Mutating a nanobody against L-threonylcarbamoyladenylate synthase

The target is L-threonylcarbamoyladenylate synthase from Euryarchaeota, possibly a single domain of it.

Target sequence: MKISVSITEAVDLLKHGDVVVYPTETVYGLGCDIYSKNAVKKIYEIKKRPSDKPLSIAVADFDTIEDLAFIPNRDILRILLSRPITVVLKKKRSVPDYITGNSNKIGIRLPQHPIAYDLIKNFGSPITSTSANISGGAPPKSIDQVMLDIPFIDGGVVSGIPSTVVDLIDKKIIRSGIDDDFVMNILKDFMRKI

Starting nanobody: QVQLQESGGGLVQAGGSLRLSCAASGRTDDIFFSGWFRQAPGKEREFVAAIWVLSRVANYADSVKGRFTISRDNAKNTVYLQMNSLKPEDTAVYYCAARSTSPDDDNEWYWGQGTQVTVSS

In silico complex, binder last:
Amino acid sequence: MKISVSITEAVDLLKHGDVVVYPTETVYGLGCDIYSKNAVKKIYEIKKRPSDKPLSIAVADFDTIEDLAFIPNRDILRILLSRPITVVLKKKRSVPDYITGNSNKIGIRLPQHPIAYDLIKNFGSPITSTSANISGGAPPKSIDQVMLDIPFIDGGVVSGIPSTVVDLIDKKIIRSGIDDDFVMNILKDFMRKI
Amino acid sequence: QVQLQESGGGLVQAGGSLRLSCAASGRTDDIFFSGWFRQAPGKEREFVAAIWVLSRVANYADSVKGRFTISRDNAKNTVYLQMNSLKPEDTAVYYCAARSTSPDDDNEWYWGQGTQVTVSS
Repeated sequence: MKISVSITEAVDLLKHGDVVVYPTETVYGLGCDIYSKNAVKKIYEIKKRPSDKPLSIAVADFDTIEDLAFIPNRDILRILLSRPITVVLKKKRSVPDYITGNSNKIGIRLPQHPIAYDLIKNFGSPITSTSANISGGAPPKSIDQVMLDIPFIDGGVVSGIPSTVVDLIDKKIIRSGIDDDFVMNILKDFMRKI
Repeated sequence: QVQLQESGGGLVQAGGSLRLSCAASGRTDDIFFSGWFRQAPGKEREFVAAIWVLSRVANYADSVKGRFTISRDNAKNTVYLQMNSLKPEDTAVYYCAARSTSPDDDNEWYWGQGTQVTVSS
């Protein structure tokens, strides 16, 4: 049975190694403390996701990204993350290997939705950034579309259009989404300033 | 593998200030996150403040925002908690904590022994 929770209740769930559903400006996400190995294991079980498929993470504070990943160009990263774009960077050891499926890369999102921002900010640490559906299913844009029996913060209807995923190491778009032309222009500028 | 030692606790009047210090030794290179927790008699340990090692971004419990400041001297592997405008409700044992990427203790919390802070009316 799905239970609606406040942001304060959701922060408490995260601190105890539990999982919550939260809104973003794109789709509803499934979040847990990235430093709780058991909670991350619950994410993989809930989603029926192969353990070798990496998860992305969400942060509320741009400045904390340097603790988590190597940043090849801070200005470009800030521009990209001002939009609903997931940016792939080379991870630091502060990102646990069980998040990235043994890859040395990590996808990072800075959610623009005020509820997601407040949740992560009040929790004070990164959370997982993955859609709140079983793997292969449609990412939900409303609580009615979340088929998971997980506590949720109701943020109403969100866009339902997934983020663009860009690899800033290899300077290419990995997954098309909104703002592809914007991303292509940014990548052209980055490559031109070599 | 990481040892934490708190200092700076003591008895202080309400409205006063104290500065706690926590020195880390051992495998300190992999520490990425440091913080302070506290435990009053008969209560569970609660979060007070934390700081990221590289960015110096800090987070605070609502009960201490505006009164407490966490900081870190990365060269000395020492984290500080400046506690101002102390209240009797702040009376607790204060524990230093750190997270490390050490292969043996992958992302676990390390804890100090604790230092007593007593705020009298």

The site combines helical residues, including acidic Asp63, Glu66 and Asp67, with loops bearing Tyr35, Arg93 and Gly124. Every structure and binding effect here is computed, not measured.

Numbering is sequential along each chain. Mutated residues belong to the nanobody, and their contact partners to the target. Each trial alters the template, the best design so far, and is compared with it.

Trial 1. CDR2's Val57 rests against Asp61, Asp63 and Thr64, and CDR3's Arg99 against Tyr35. What do V57R and R99V do? Prediction: the variant comes out far behind, with no reliable placement on the target. Arginine might complement the aspartates, but its bulk, or the shortening at 99, may outweigh that.

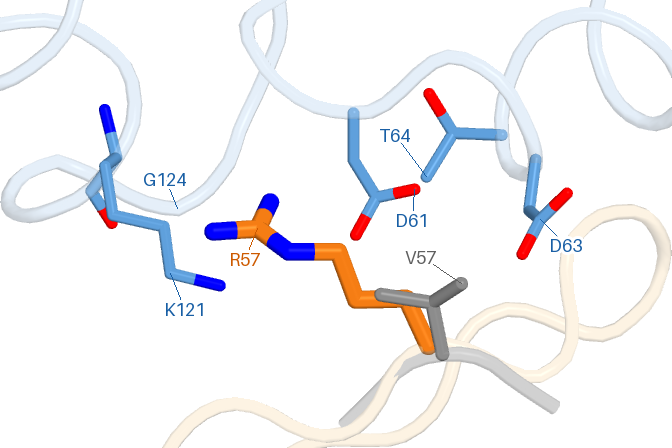
V57R near target Asp61, Asp63 and Thr64, with the old side chain gray, the new one orange and target residues blue. Here and below, any dashes link polar atoms that lie close in one sampled model; the description keeps to bonds found in a majority of the models.

Trial 2. CDR1's Phe32 meets Tyr35 and Ser94; CDR2's Leu54 meets Glu66 and hydrogen-bonds to Asp67 through its backbone. How do F32R and L54N fare? Prediction: they fall well behind, and the binding mode is uncertain. Making both side chains polar plausibly sacrifices useful packing.

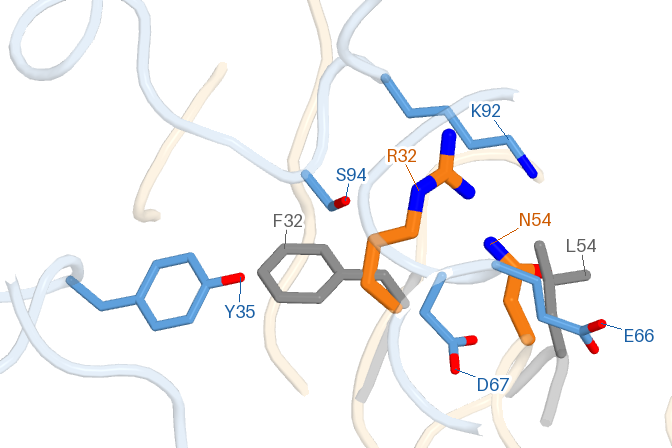
F32R and L54N with target Tyr35, Glu66, Asp67 and Ser94.

Trial 3. Arg99 and Asn107, both in CDR3, lean on Tyr35. What follows from R99W and N107A? Prediction: this pair trails badly, without a trustworthy docking. Tryptophan can stack with tyrosine, but may be too rigid to replace arginine here.

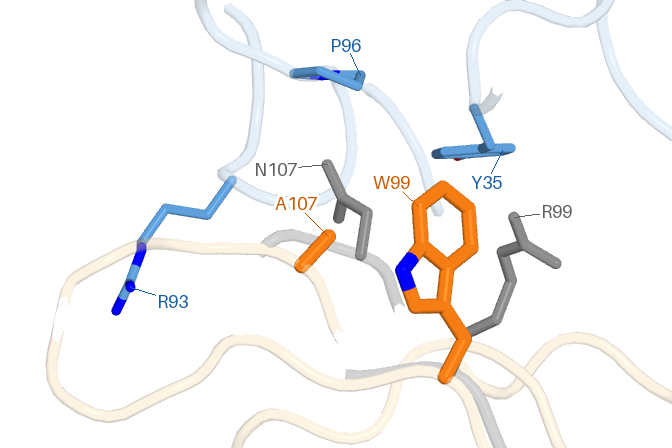
R99W and N107A with target Tyr35, Arg93 and Pro96.

Trial 4. CDR2's Ser55 touches Asp63, bonds through its backbone to Glu66 and Asp67, and makes another hydrogen bond to Asp67. CDR3's Asp106 has no lasting partner. What about S55G with D106L? Prediction: the design drops far behind and its position is unresolved. Glycine removes the hydroxyl and may loosen a well-anchored loop.

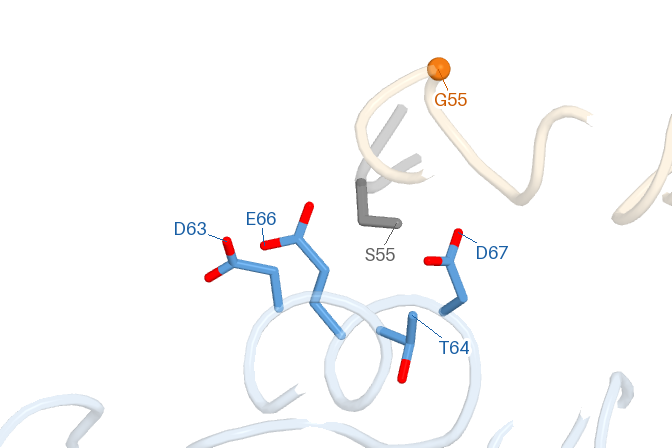
S55G beside target Asp63, Glu66 and Asp67.

Trial 5. Phe32 lies against Tyr35 and Ser94, while CDR3's Ser102 grazes Arg93. What happens with F32L and S102E? Prediction: the template stays far ahead, and the variant finds no convincing fit. Glutamate could pair with Arg93, but perhaps cannot make up for the missing aromatic ring.

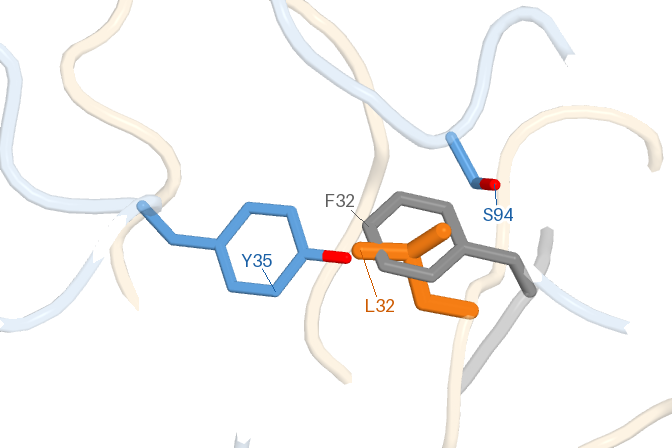
F32L beside target Tyr35 and Ser94.

Trial 6. CDR3's Thr101 contacts Ser94 and Arg93, bonding to the latter through its backbone; Phe32 shares Ser94. Where do F32Y and T101R lead? Prediction: far behind, with no dependable pose. A new arginine may repel Arg93, or tyrosine's hydroxyl may lack room.

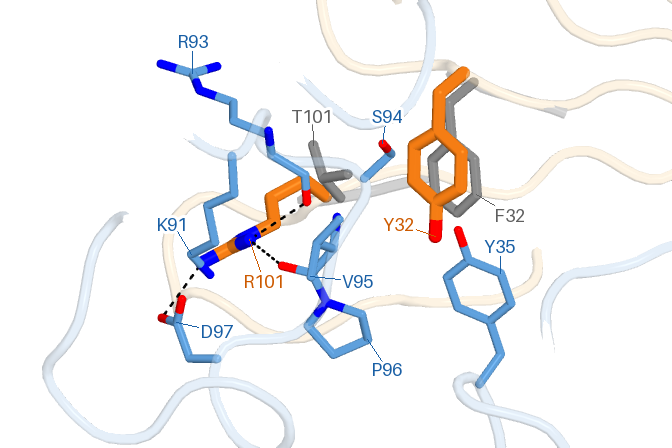
F32Y and T101R with target Tyr35, Arg93 and Ser94.

Trial 7. Phe32 touches Tyr35, and Ser55 bonds to Glu66 and Asp67. What do F32R and S55T bring? Prediction: a large step back, with the placement in doubt. Threonine keeps the hydroxyl but adds a possibly crowding methyl; F32R, shared with trial 2, could also be responsible.

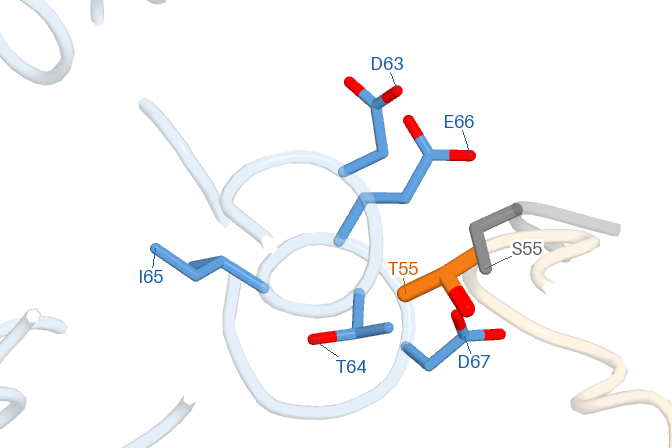
S55T beside target Asp63, Glu66 and Asp67.

Trial 8. CDR2's Asn59 sits against Gly124, and Arg99 against Tyr35. How do N59F and R99A compare? Prediction: they finish far behind and do not settle clearly on the target. Alanine probably cannot reach Tyr35, and phenylalanine may crowd the Gly124 loop.

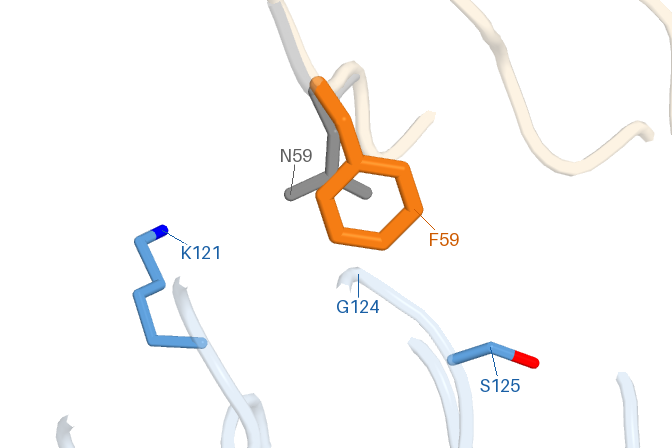
N59F near target Lys121, Gly124 and Ser125.

Trial 9. CDR2's Trp52 spans Tyr35, Thr64, Asp67, Leu68 and Pro126, while Asn59 meets Gly124. What comes of W52L and N59D? Prediction: the variant lags by a wide margin, its docking uncertain. Leucine likely cannot cover the same surface, and aspartate adds charge near an acidic patch.

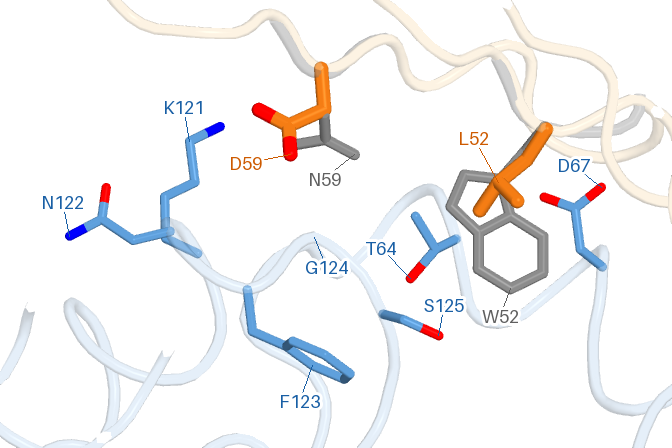
W52L and N59D with target Thr64, Asp67 and Gly124.

Trial 10. Val57 contacts Asp61, Asp63 and Thr64; Thr101 contacts Arg93 and Ser94. What is the effect of V57T and T101L? Prediction: the pair lands far behind, with no credible pose. Threonine keeps valine's shape, so its polarity or the extra bulk at 101 may be the cost.

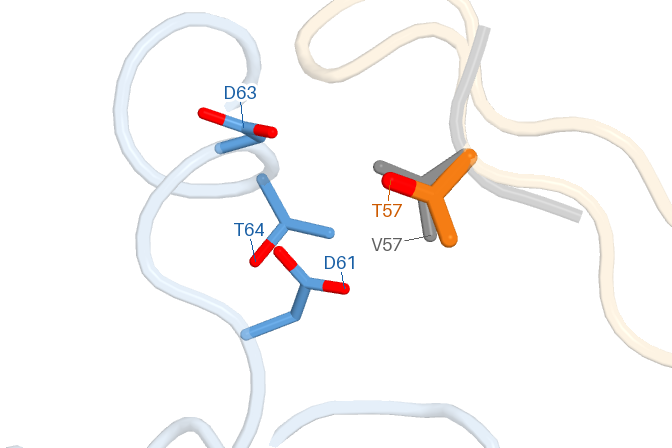
V57T beside target Asp61, Asp63 and Thr64.

Trial 11. Leu54 lies along Glu66 and Asp67, and Arg99 along Tyr35. What do L54Y and R99L yield? Prediction: again far behind, with no secure placement. Tyrosine may fit the helix poorly, and none of the replacements tried at 99 keeps arginine's reach and charge.

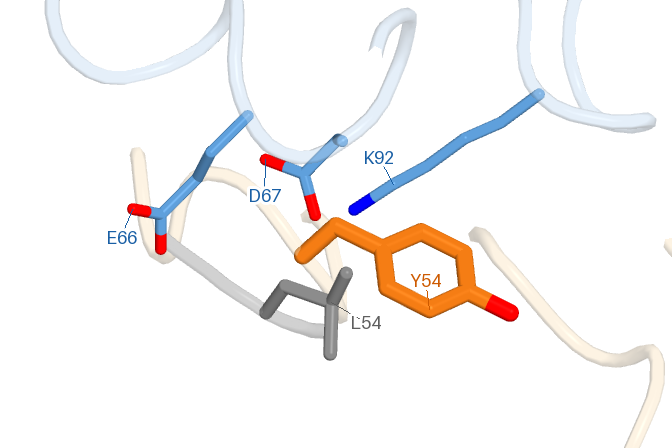
L54Y near target Glu66, Asp67 and Lys92.

Trial 12. Thr101 touches Arg93 and Ser94, and Asn107 touches Tyr35. What happens with T101A and N107G? Prediction: the variant comes out ahead and becomes the template. Ala101 keeps the backbone bond and contact with Arg93 but leaves Ser94, while Gly107 only skims Tyr35. Fewer contacts do not explain the gain; smaller residues may let CDR3 settle more comfortably.

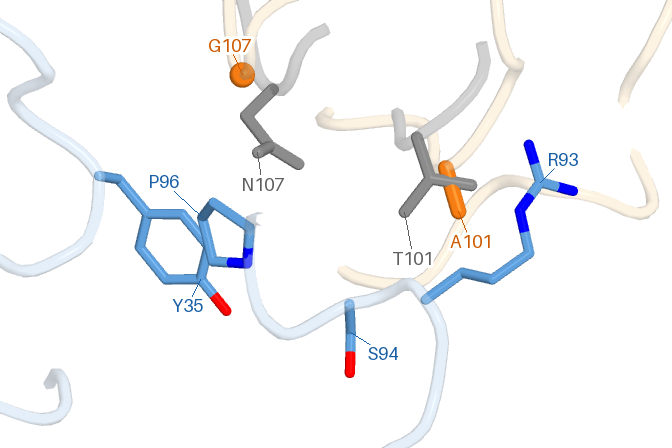
T101A and N107G with target Tyr35, Arg93 and Ser94.

Trial 13. Leu54 bonds through its backbone to Asp67, and Ser102 brushes Arg93. How do L54P and S102R do? Prediction: they slip far behind, leaving the binding mode unclear. Proline has no backbone NH to donate and could distort CDR2, while arginine may repel Arg93.

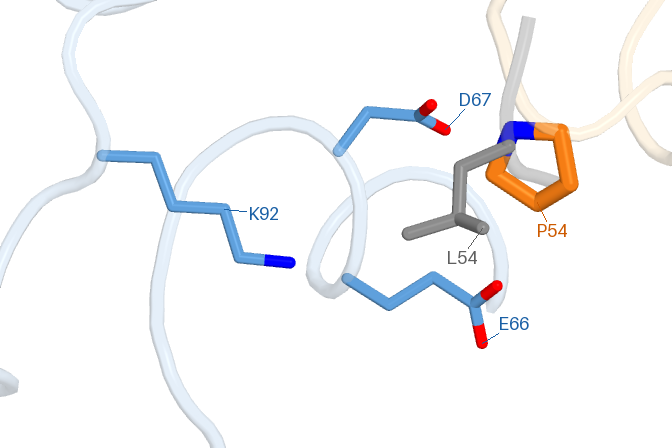
L54P near target Glu66, Asp67 and Lys92.

Trial 14. CDR3's Pro103 rests on Arg93, and Asp106 now grazes Lys37 and Tyr98. What follows from P103D and D106S? Prediction: this design moves ahead, and both mutations carry forward. Asp103 forms a salt bridge with Arg93, and Ser106 hydrogen-bonds to that arginine's backbone. The acid seems better placed at 103, although either mutation could drive the gain.

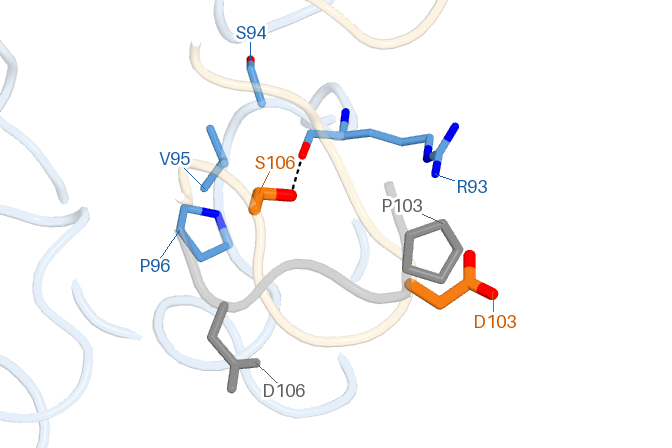
P103D and D106S with target Arg93, Ser94 and Pro96.

Trial 15. CDR2's Val53 skims Asp67, which Ser55 holds by hydrogen bonds. What about V53T and S55I? Prediction: the variant ends far behind and cannot be placed reliably. Isoleucine probably crowds the acidic helix while offering no hydroxyl.

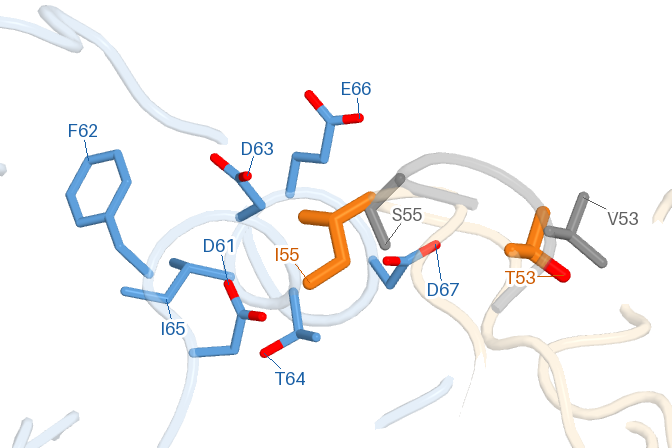
V53T and S55I with target Asp63, Glu66 and Asp67.

Trial 16. Phe32 meets Tyr35 and Ser94, and Val53 lies at the edge of Asp67. Where do F32L and V53K stand? Prediction: well behind the template. Leu32 keeps both partners, but Lys53 only brushes Asp67. The nanobody's Phe33 gains contact with Tyr35 and its Arg99 forms a salt bridge with target Asp33, while its Leu54 loses Glu66. The interface may have shifted unfavorably, though these contacts hardly explain so large a drop.

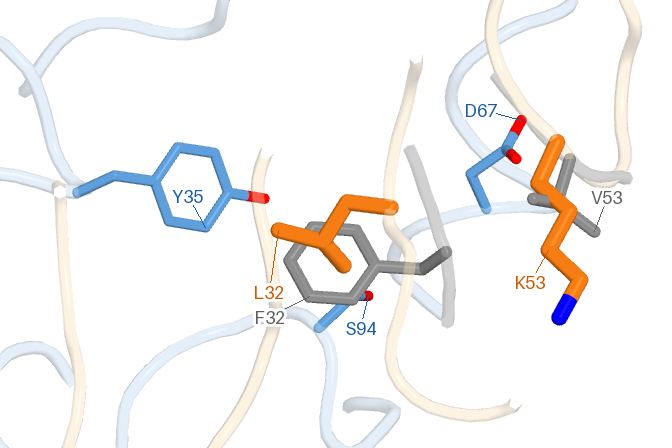
F32L and V53K with target Tyr35, Asp67 and Ser94.

Trial 17. CDR1's Phe33 grazes Gly124, and CDR3's Ser100 has no regular partner. What do F33Q and S100L do? Prediction: they come out ahead and join the template. Gln33 still grazes Gly124, Leu100 makes no lasting contact, and the nanobody's Asn59 loses a hydrogen bond to the Gly124 backbone. The contacts do not account for the gain, which might come from loop shape.

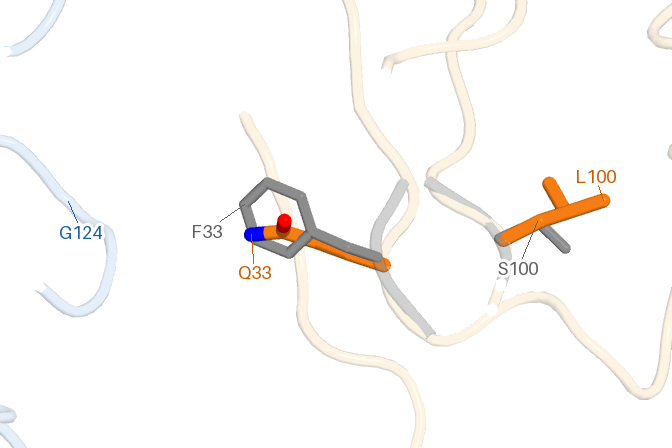
F33Q and S100L with target Gly124.

Trial 18. CDR1's Asp30 forms a salt bridge with Arg93, and Ser55 bonds to Asp67. How do D30Y and S55N fare? Prediction: the variant falls far behind, without a well-defined pose. Tyrosine gives up the charge pairing, and asparagine may be too large for serine's niche.

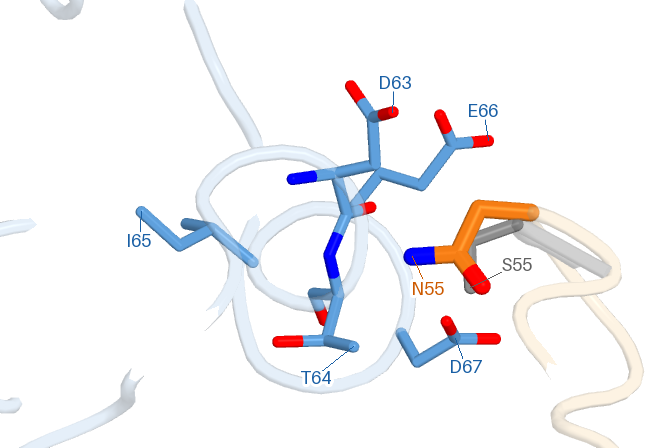
S55N beside target Asp63, Glu66 and Asp67.

The best design is the template from trial 17, carrying F33Q, S100L, T101A, P103D, D106S and N107G. It comes out far ahead of the start in the prediction, with a confidently modelled interface, although the Ala101 and Ser106 hydrogen bonds are no longer among its main contacts.

Final nanobody: QVQLQESGGGLVQAGGSLRLSCAASGRTDDIFQSGWFRQAPGKEREFVAAIWVLSRVANYADSVKGRFTISRDNAKNTVYLQMNSLKPEDTAVYYCAARLASDDDSGEWYWGQGTQVTVSS

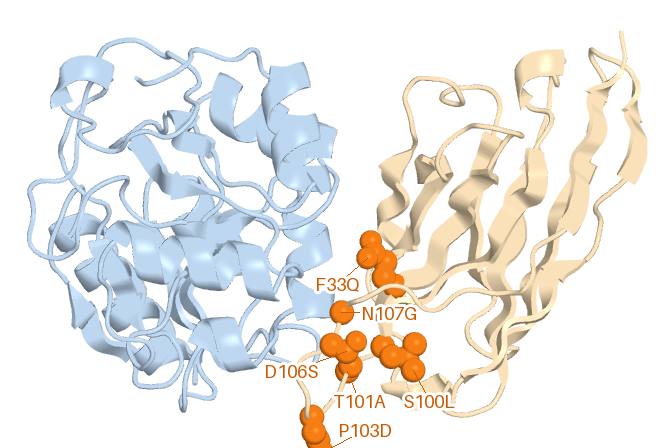
The final complex, with the target pale blue, the nanobody pale orange and side chains that differ from the start as orange spheres.

What does this target want? Mutations always came in pairs, so preferences at single positions are inferences. Along the target's acidic helix, the predictions favor the nanobody's original contacts: broad, aromatic Trp52 over Asp67, Leu68 and Pro126, aliphatic Leu54 and Val57, and a small hydroxyl at Ser55, bonded to Asp67. They also favor keeping the nanobody's Asn59 beside Gly124, and its Phe32 ring and long Arg99 against Tyr35.

Around target Arg93, they favor acids at nanobody positions 30 and 103 and a small residue at 101, with Ser106 and Gly107 nearby. They disfavor bulk at 101, added positive charge near Arg93, and replacing Phe32, Leu54, Ser55 or Arg99, since every variant that altered one of those four falls far behind.